User: The target is an HK97 gp10 family phage protein from Eubacteriales, with this sequence: MSSEVNISFDFDSIIDEIESMGKDVNKIEKNTTLKASKIVAEKLKDNVTSSNINREDYVHMKDNVKISHLKEDEELNRIRSIHFGNLQYKAKWHEFGTSKQEPDYLLSKTIKETQNEVKQVIDNDIKKSLGL

My starting design is a 91-residue minibinder: SLKEMLAEVLSTHVYAIILKNNIKYLDIEFLKEAIKELDEGIKKIEEFLKVLAKNPKLKKLYEHIKKIYEFVKKVKKEVEKELKKLEKAAQ

Co-folded model of the target and the binder:
């Protein structure tokens, strides 16, 4: 009986550690999504710089790249967006084109180019946060 | 280990969050790959839930992971809907 009690105590200690990690899950995910969003935002700034937009648009759009706060609604939709603030309509012109301008797919290009690095950052940051 | 299983679940959750917010910018090939990634993640979440269900002391963690599970399944349905929409438009 005493040896079974000792074994049970050892399992309880491990379980308490895992439950403590459960309390930190939202904080870990909030920080990881921010790191991933920064990678996308930096690439978006680079892609604005190298695009076919005129010099004036480039300066304004580049300086207005923003990362939203992580939000959670009643449906647990966790949202963090990267955008140009009040200049977002110009990003739509680049992505979809106009009658006078061919699309350069600014947003789609940025997302495709960052996906491997984003996946690596997510995996690595979460493992590090859990002590792995 | 439980830590490794938790890490895989959280990675899937963060991936699903980012995917949900960017569905409009993804092409057919990307959406197909995303469904494969989500399916793999869903299987790992289901495995973790079975392990957690065996121990009543892990009930709070089980409930949290269950919410993640439902969210990830909802995102997969949204990705499938967008894929079908794009495939129909391409015909």

Where does it sit on the target?

Advisor: All structures and binding effects here are computed predictions, not measurements. The site is mostly helical, with hydrophobic target residues such as I18, V25, I122 and I126 alongside charged ones such as E17, E29, K112 and K119. The binder's first helix makes most of the contacts, joined by its other two helices and their connecting loops.

User: The first candidate is K60A. Binder K60, in helix 3, only grazes target E19. How does it compare with the parent sequence, meaning the best design so far?

Advisor: Its predicted affinity closely matches, so the parent sequence stays. Alanine makes no lasting target contact, and the lysine probably contributes little.

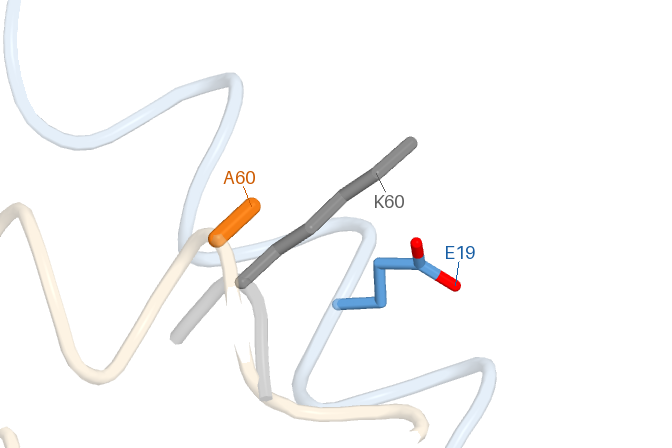
Binder mutation K60A near target E19, with the old side chain gray, the new one orange and target residues blue. Throughout, dashed lines are the polar contacts of just the one model drawn; the discussion ignores those that don't recur across predictions.

User: In which direction does L2E+E37D push binding? L2 in helix 1 rests against target I18, and E37 in helix 2 forms a salt bridge with target K119.

Advisor: Predicted binding stays put, and the pair is not adopted. The shorter D37 keeps the bridge, while E2 has no steady partner. The binder shifts, losing contacts with target N77, R78 and I79 but gaining a hydrogen bond from its K3 to the backbone of target L130, which may compensate.

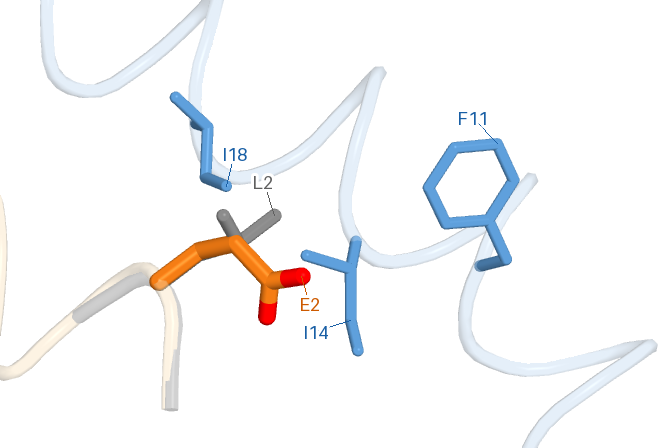
L2E with target F11, I14 and I18.

User: Is D27M+F71W harmful or helpful? Loop residue D27 pairs with target K112, and F71 in helix 3 touches target L76 and N77.

Advisor: Neither, by the predictions, so the parent sequence stands. M27 trades the salt bridge for contact with target Y105, and W71 hydrogen-bonds to target N77. Gains and losses may cancel.

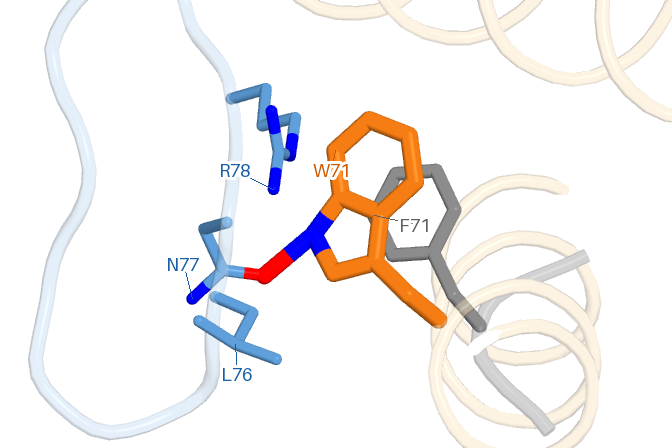
F71W with target L76, N77 and R78.

User: Should I prioritize Y15W+N55Q? Y15 in helix 1 brushes target Q115 and I122, and loop residue N55 just reaches target I15.

Advisor: Yes; predicted binding rises, and this becomes the parent sequence. W15 lies against target V118 and K119, and Q55 against target F11 and I15. Both larger side chains seem to turn glancing contacts into firmer packing, though neither can be credited alone.

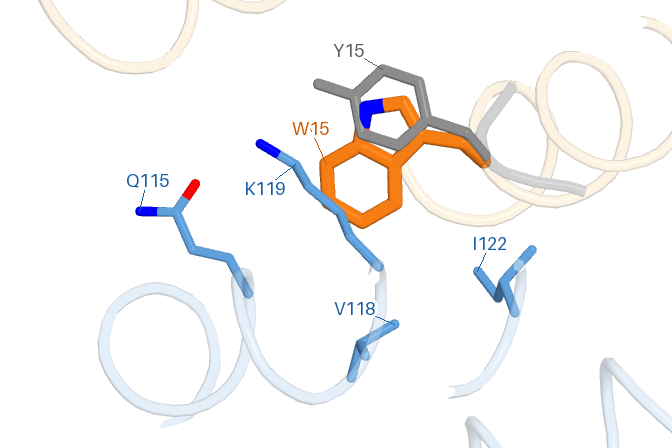
Y15W with target Q115, V118, K119 and I122.

User: Give me a call on E4H+K57V: keep, cut, or indifferent? E4 in helix 1 touches target L132. Loop residue K57 touches target I15 and now bridges to target D16.

Advisor: Cut; modelled binding worsens. Both packing contacts survive, but valine cannot form the salt bridge. That is a plausible cost, although H4 may share the blame.

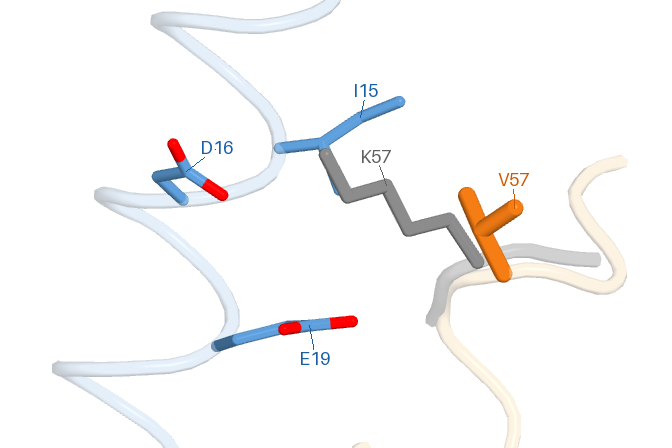
K57V with target I15, D16 and E19.

User: Is I17R+I18M expected to keep, gain or lose binding? In helix 1, binder I17 leans on target R78, and binder I18 skims target A36, V118 and I122.

Advisor: It is expected to lose binding. R17 bridges to target E29 and hydrogen-bonds to the backbone of target R78, while M18 meets target A36 and V118. However, binder H13 and H64 lose contacts with target L76. The new polar interactions may not repay the cost of taking arginine out of water.

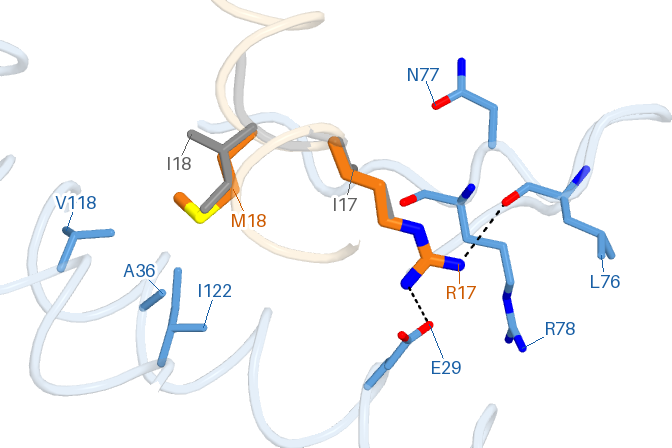
I17R+I18M with target E29, A36, L76, R78 and V118.

User: How does K3I+D27E compare with the parent sequence? K3 in helix 1 lies along target E17, M21 and L132, forming a salt bridge with E17. D27 pairs with target K112.

Advisor: It falls short in predicted affinity. E27 keeps its bridge, whereas I3 retains only target M21 and L132. Losing the charge pair with E17 is a likely contributor, though contacts elsewhere change too.

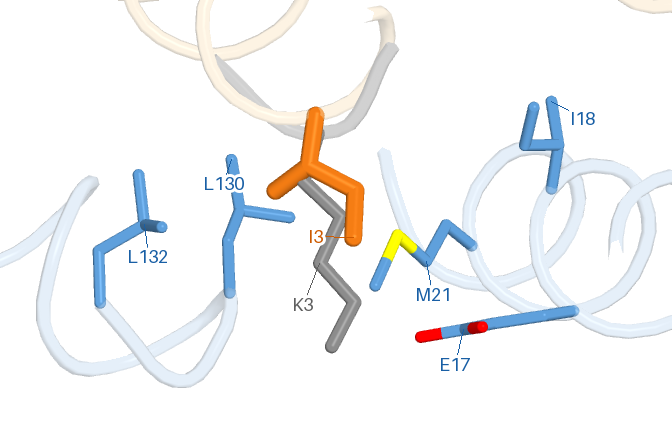
K3I with target E17, M21 and L132.

User: Which way does I17F+L61Y push binding? Binder I17 touches target R78, and L61 in helix 3 lightly contacts target I18, G22 and V25.

Advisor: Downward, in the prediction. F17 spreads over target N77, R78 and I79, while Y61 finds no stable contact. The binder moves, and its L10 and H13 stop packing against target E29, suggesting that the added bulk unsettles helix 1.

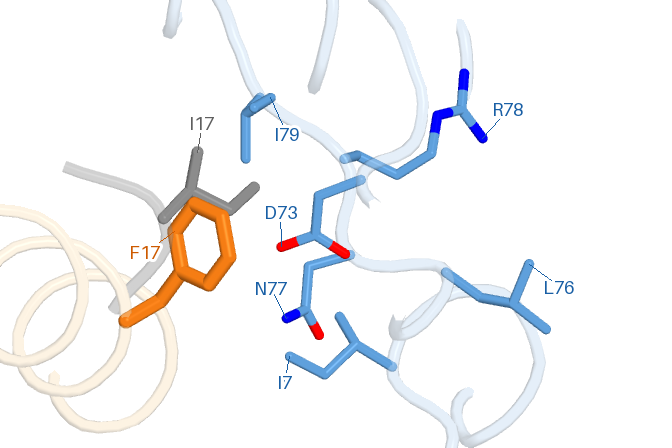
I17F with target N77, R78 and I79.

User: Is L58I harmful or helpful? This loop leucine sits against target I15, I18 and E19.

Advisor: Apparently neither, as modelled, so it is not carried forward. I58 keeps target I15 and E19, and binder L61 picks up target I18, perhaps making up the difference.

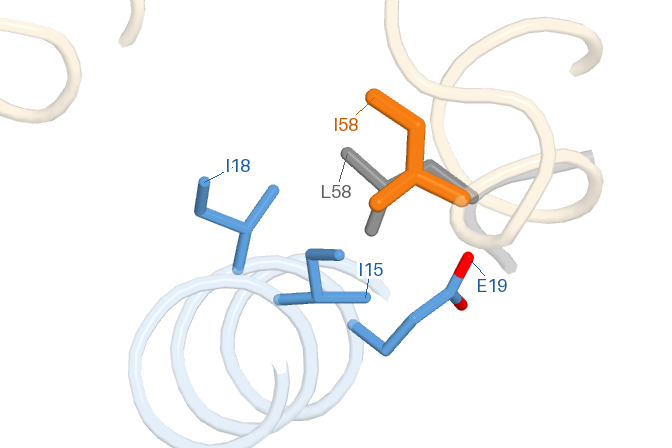
L58I with target I15, I18 and E19.

User: Should I prioritize F30L? F30 in helix 2 rests on target Q115.

Advisor: Yes; computed binding rises, and F30L joins the parent sequence. L30 contacts target K112 instead, and binder W15 gains target I122. The smaller side chain may let the binder settle better against this target helix.

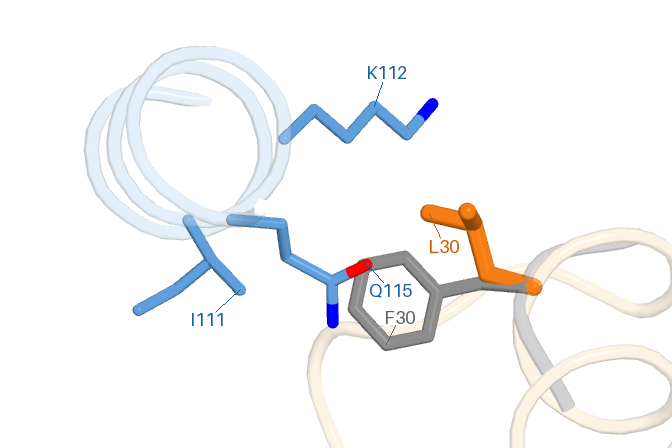
F30L with target I111, K112 and Q115.

User: Keep, cut, or indifferent on N21F? N21 in helix 1 currently hydrogen-bonds to the backbone of target R80.

Advisor: Cut; predicted binding worsens. F21 touches target D73 and I79, but its ring cannot supply that hydrogen bond. A bulky nonpolar group probably suits this partly polar spot poorly.

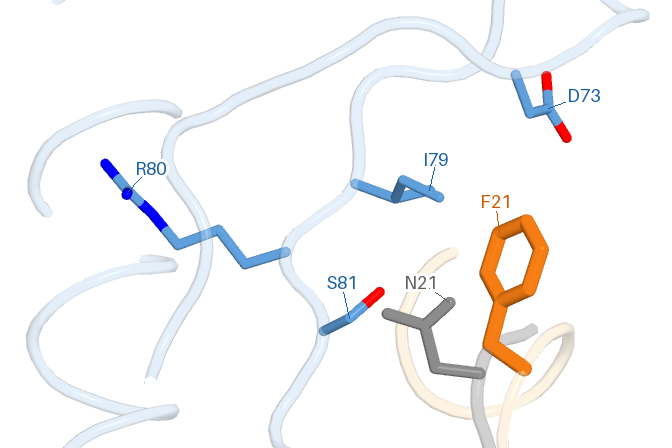
N21F with target D73, I79, R80 and S81.

User: Should L2E+L10F keep, gain or lose binding? L2 touches target I18, and L10, also in helix 1, nestles against target V25 and I126.

Advisor: It is predicted to lose binding. E2 again lacks a steady contact, F10 meets target S13, I14 and I126, and the binder shifts, shedding contacts made by its V14, W15 and I17. The earlier tolerance of L2E points toward crowding by the ring, but F10 is not tested alone.

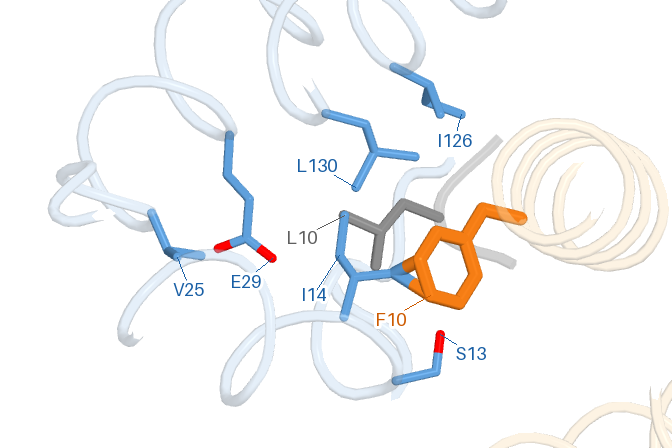
L10F with target S13, I14, V25 and I126.

User: How does N22Q+E82Q compare with the parent sequence? N22 in helix 1 touches target I111, and E82 in helix 3 has no regular target partner.

Advisor: It outperforms it in predicted affinity and becomes the new parent sequence. Q22 keeps I111 and adds a hydrogen bond to target Q115, while Q82 stays off the interface. Glutamine's extra reach at position 22 is the visible explanation, though the two mutations are not separated.

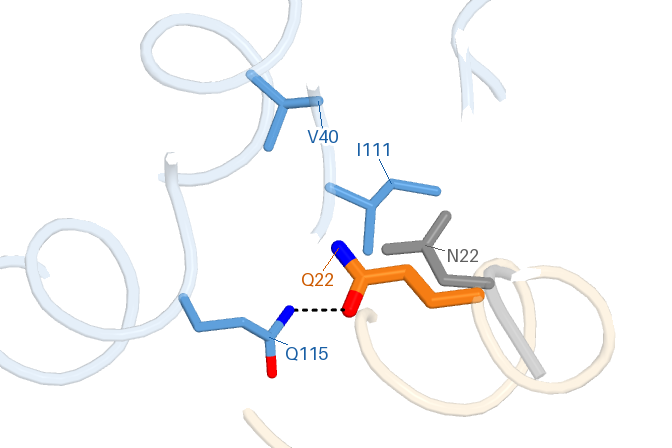
N22Q with target V40, I111 and Q115.

User: In which direction does W15K+I18L push binding? W15 covers target V118, K119 and I122, and binder I18 now touches target A36.

Advisor: Nowhere; computed binding holds level, and the parent sequence stays. K15 keeps target K119 and I122 and bridges to target D123, while L18 contacts target T33 and A36. These additions may offset losing the broad ring.

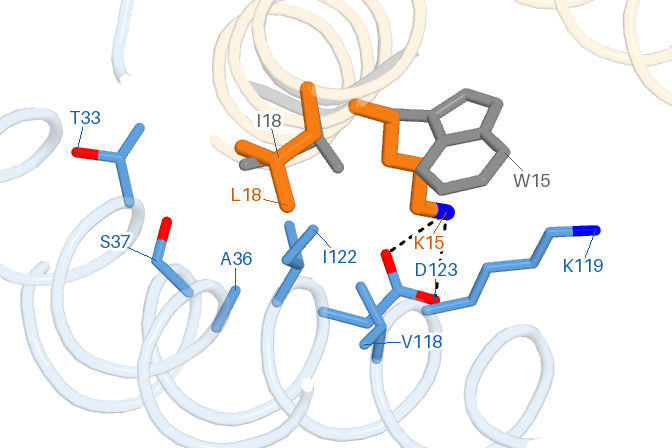
W15K+I18L with target T33, A36, K119, I122 and D123.

User: Is A7Y+E37L harmful or helpful? A7 in helix 1 scarcely reaches target I126, L130 and L132. E37 lies against target K119 and pairs with its charge.

Advisor: Harmful, according to the prediction. Y7 hydrogen-bonds to target D123 and touches target I126, K127 and L132, but L37 only grazes K119. Since the bridge-preserving E37D is tolerated, the lost charge may outweigh anything tyrosine adds.

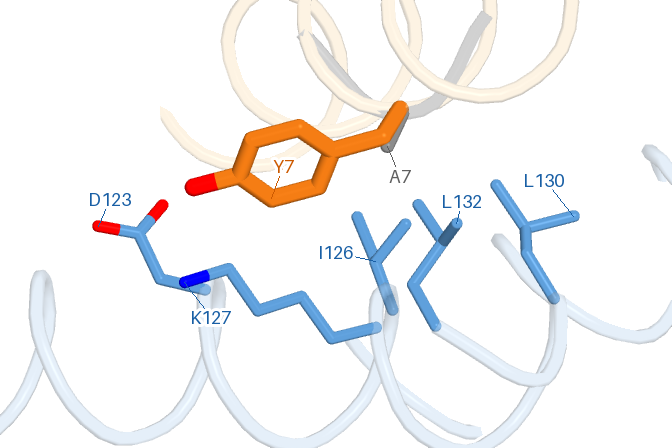
A7Y with target D123, I126, K127 and L132.

User: Does N21Q deserve priority? It replaces the asparagine bonded to the backbone of target R80.

Advisor: Not particularly; predicted binding is about unchanged, so N21 stays. Q21 only brushes target I79, R80 and S81. The hydrogen bond thus seems dispensable, and phenylalanine's penalty more likely reflects its bulk or nonpolar character.

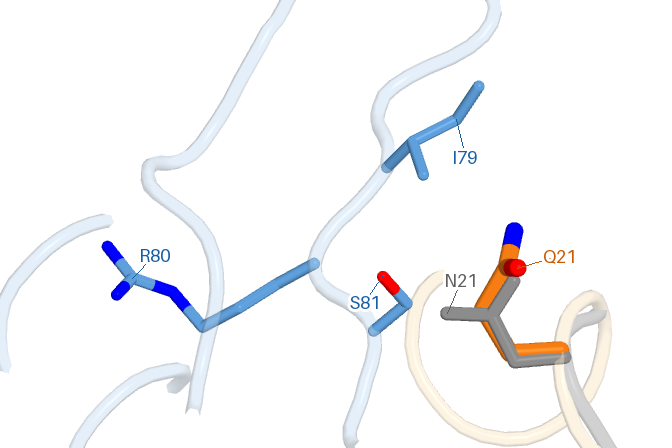
N21Q with target I79, R80 and S81.

User: What is your call on H13K+H64Q? H13 in helix 1 hydrogen-bonds to target E29 and touches target R78. H64 in helix 3 rests on target V25.

Advisor: Cut; modelled binding worsens. K13 forms a salt bridge with E29 but leaves R78, and Q64 merely skims target G22. The charge pair apparently cannot replace the packing of the two histidine rings.

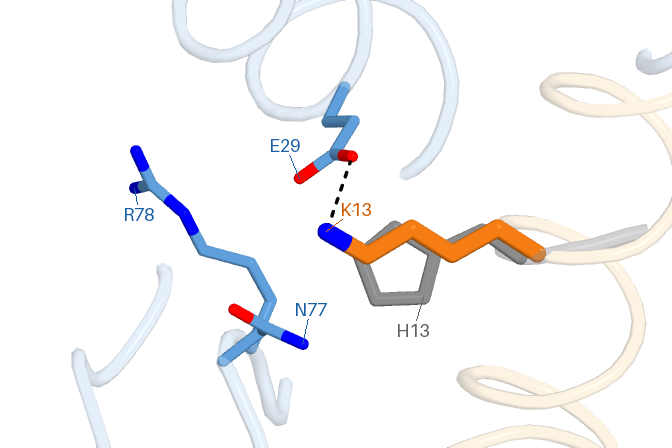
H13K with target E29, N77 and R78.

User: Is L2D+I18M expected to keep, gain or lose binding? Binder L2 touches target I18, and binder I18 touches target A36.

Advisor: A loss is expected. D2 contacts target F11 and I18, and M18 reaches target A36 and V118, so lost contacts do not explain it. A carboxylate beside hydrophobic residues may be costly, as may restraining a flexible methionine.

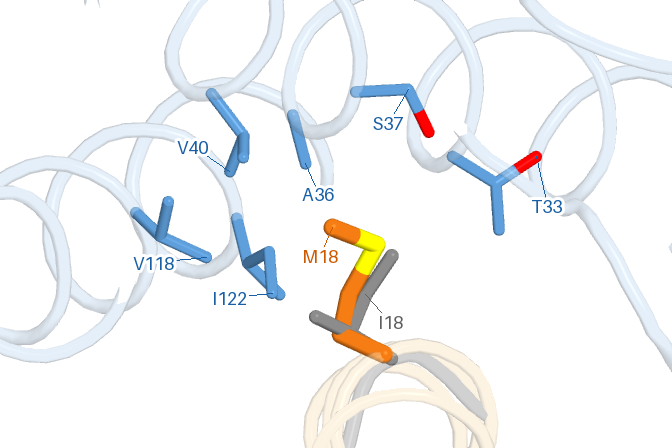
I18M with target T33, A36, V118 and I122.

User: How does K3F+L10Y compare with the parent sequence? K3 bridges to target E17 and touches target M21 and L132, while L10 contacts target V25, E29 and I126.

Advisor: It falls far short in predicted affinity. F3 lies on target E17, I18 and M21 with no salt bridge, and Y10 meets target V25, I126 and L130. Binder E33 and K57 also lose their bridges, to target K119 and D16. Lost charge pairing and a large ring in leucine's place may compound each other.

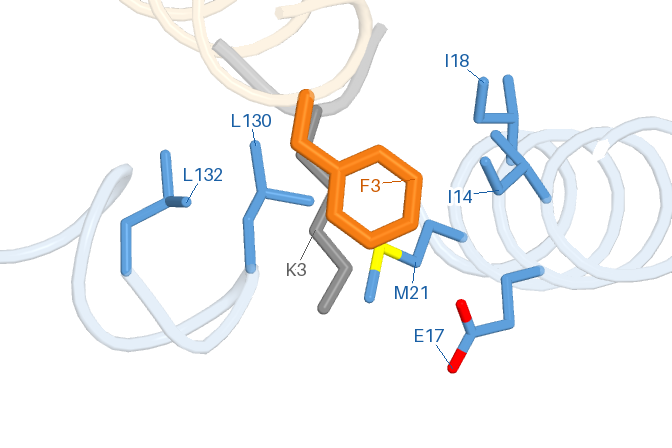
K3F with target E17, I18, M21 and L132.

User: Which design is best overall?

Advisor: It carries Y15W+N22Q+F30L+N55Q+E82Q and is predicted to bind far better than the start, with a confidently modelled interface. Its sequence is: SLKEMLAEVLSTHVWAIILKNQIKYLDIELLKEAIKELDEGIKKIEEFLKVLAKQPKLKKLYEHIKKIYEFVKKVKKEVEKQLKKLEKAAQ

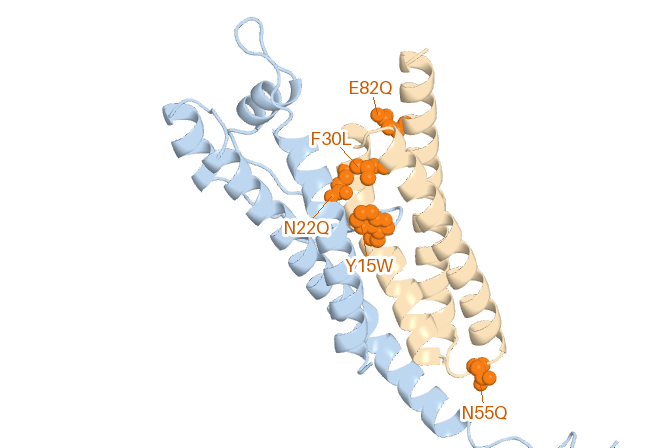
The final complex, with the target pale blue, the binder pale orange and side chains that differ from the start as orange spheres.

User: What does this target want from a binder?

Advisor: The predictions favor a first helix that lays moderately sized aliphatic residues, L10, V14, I17 and I18, against target V25, T33, A36, I122 and I126, with binder H13 at target E29 and binder Y25 at target L107 and I111. They favor leucine over phenylalanine at binder position 30. Paired mutations also support a long or broad side chain at 15 and glutamines at 22 and 55.

Around this core, they favor keeping the salt bridges from binder K3, E37 and K57 to target E17, K119 and D16, and a polar amide at binder position 21. They disfavor aromatic residues at binder positions 3, 10, 17 and 21, arginine at 17 and methionine at 18, although only the penalty at 21 is isolated by a single mutation.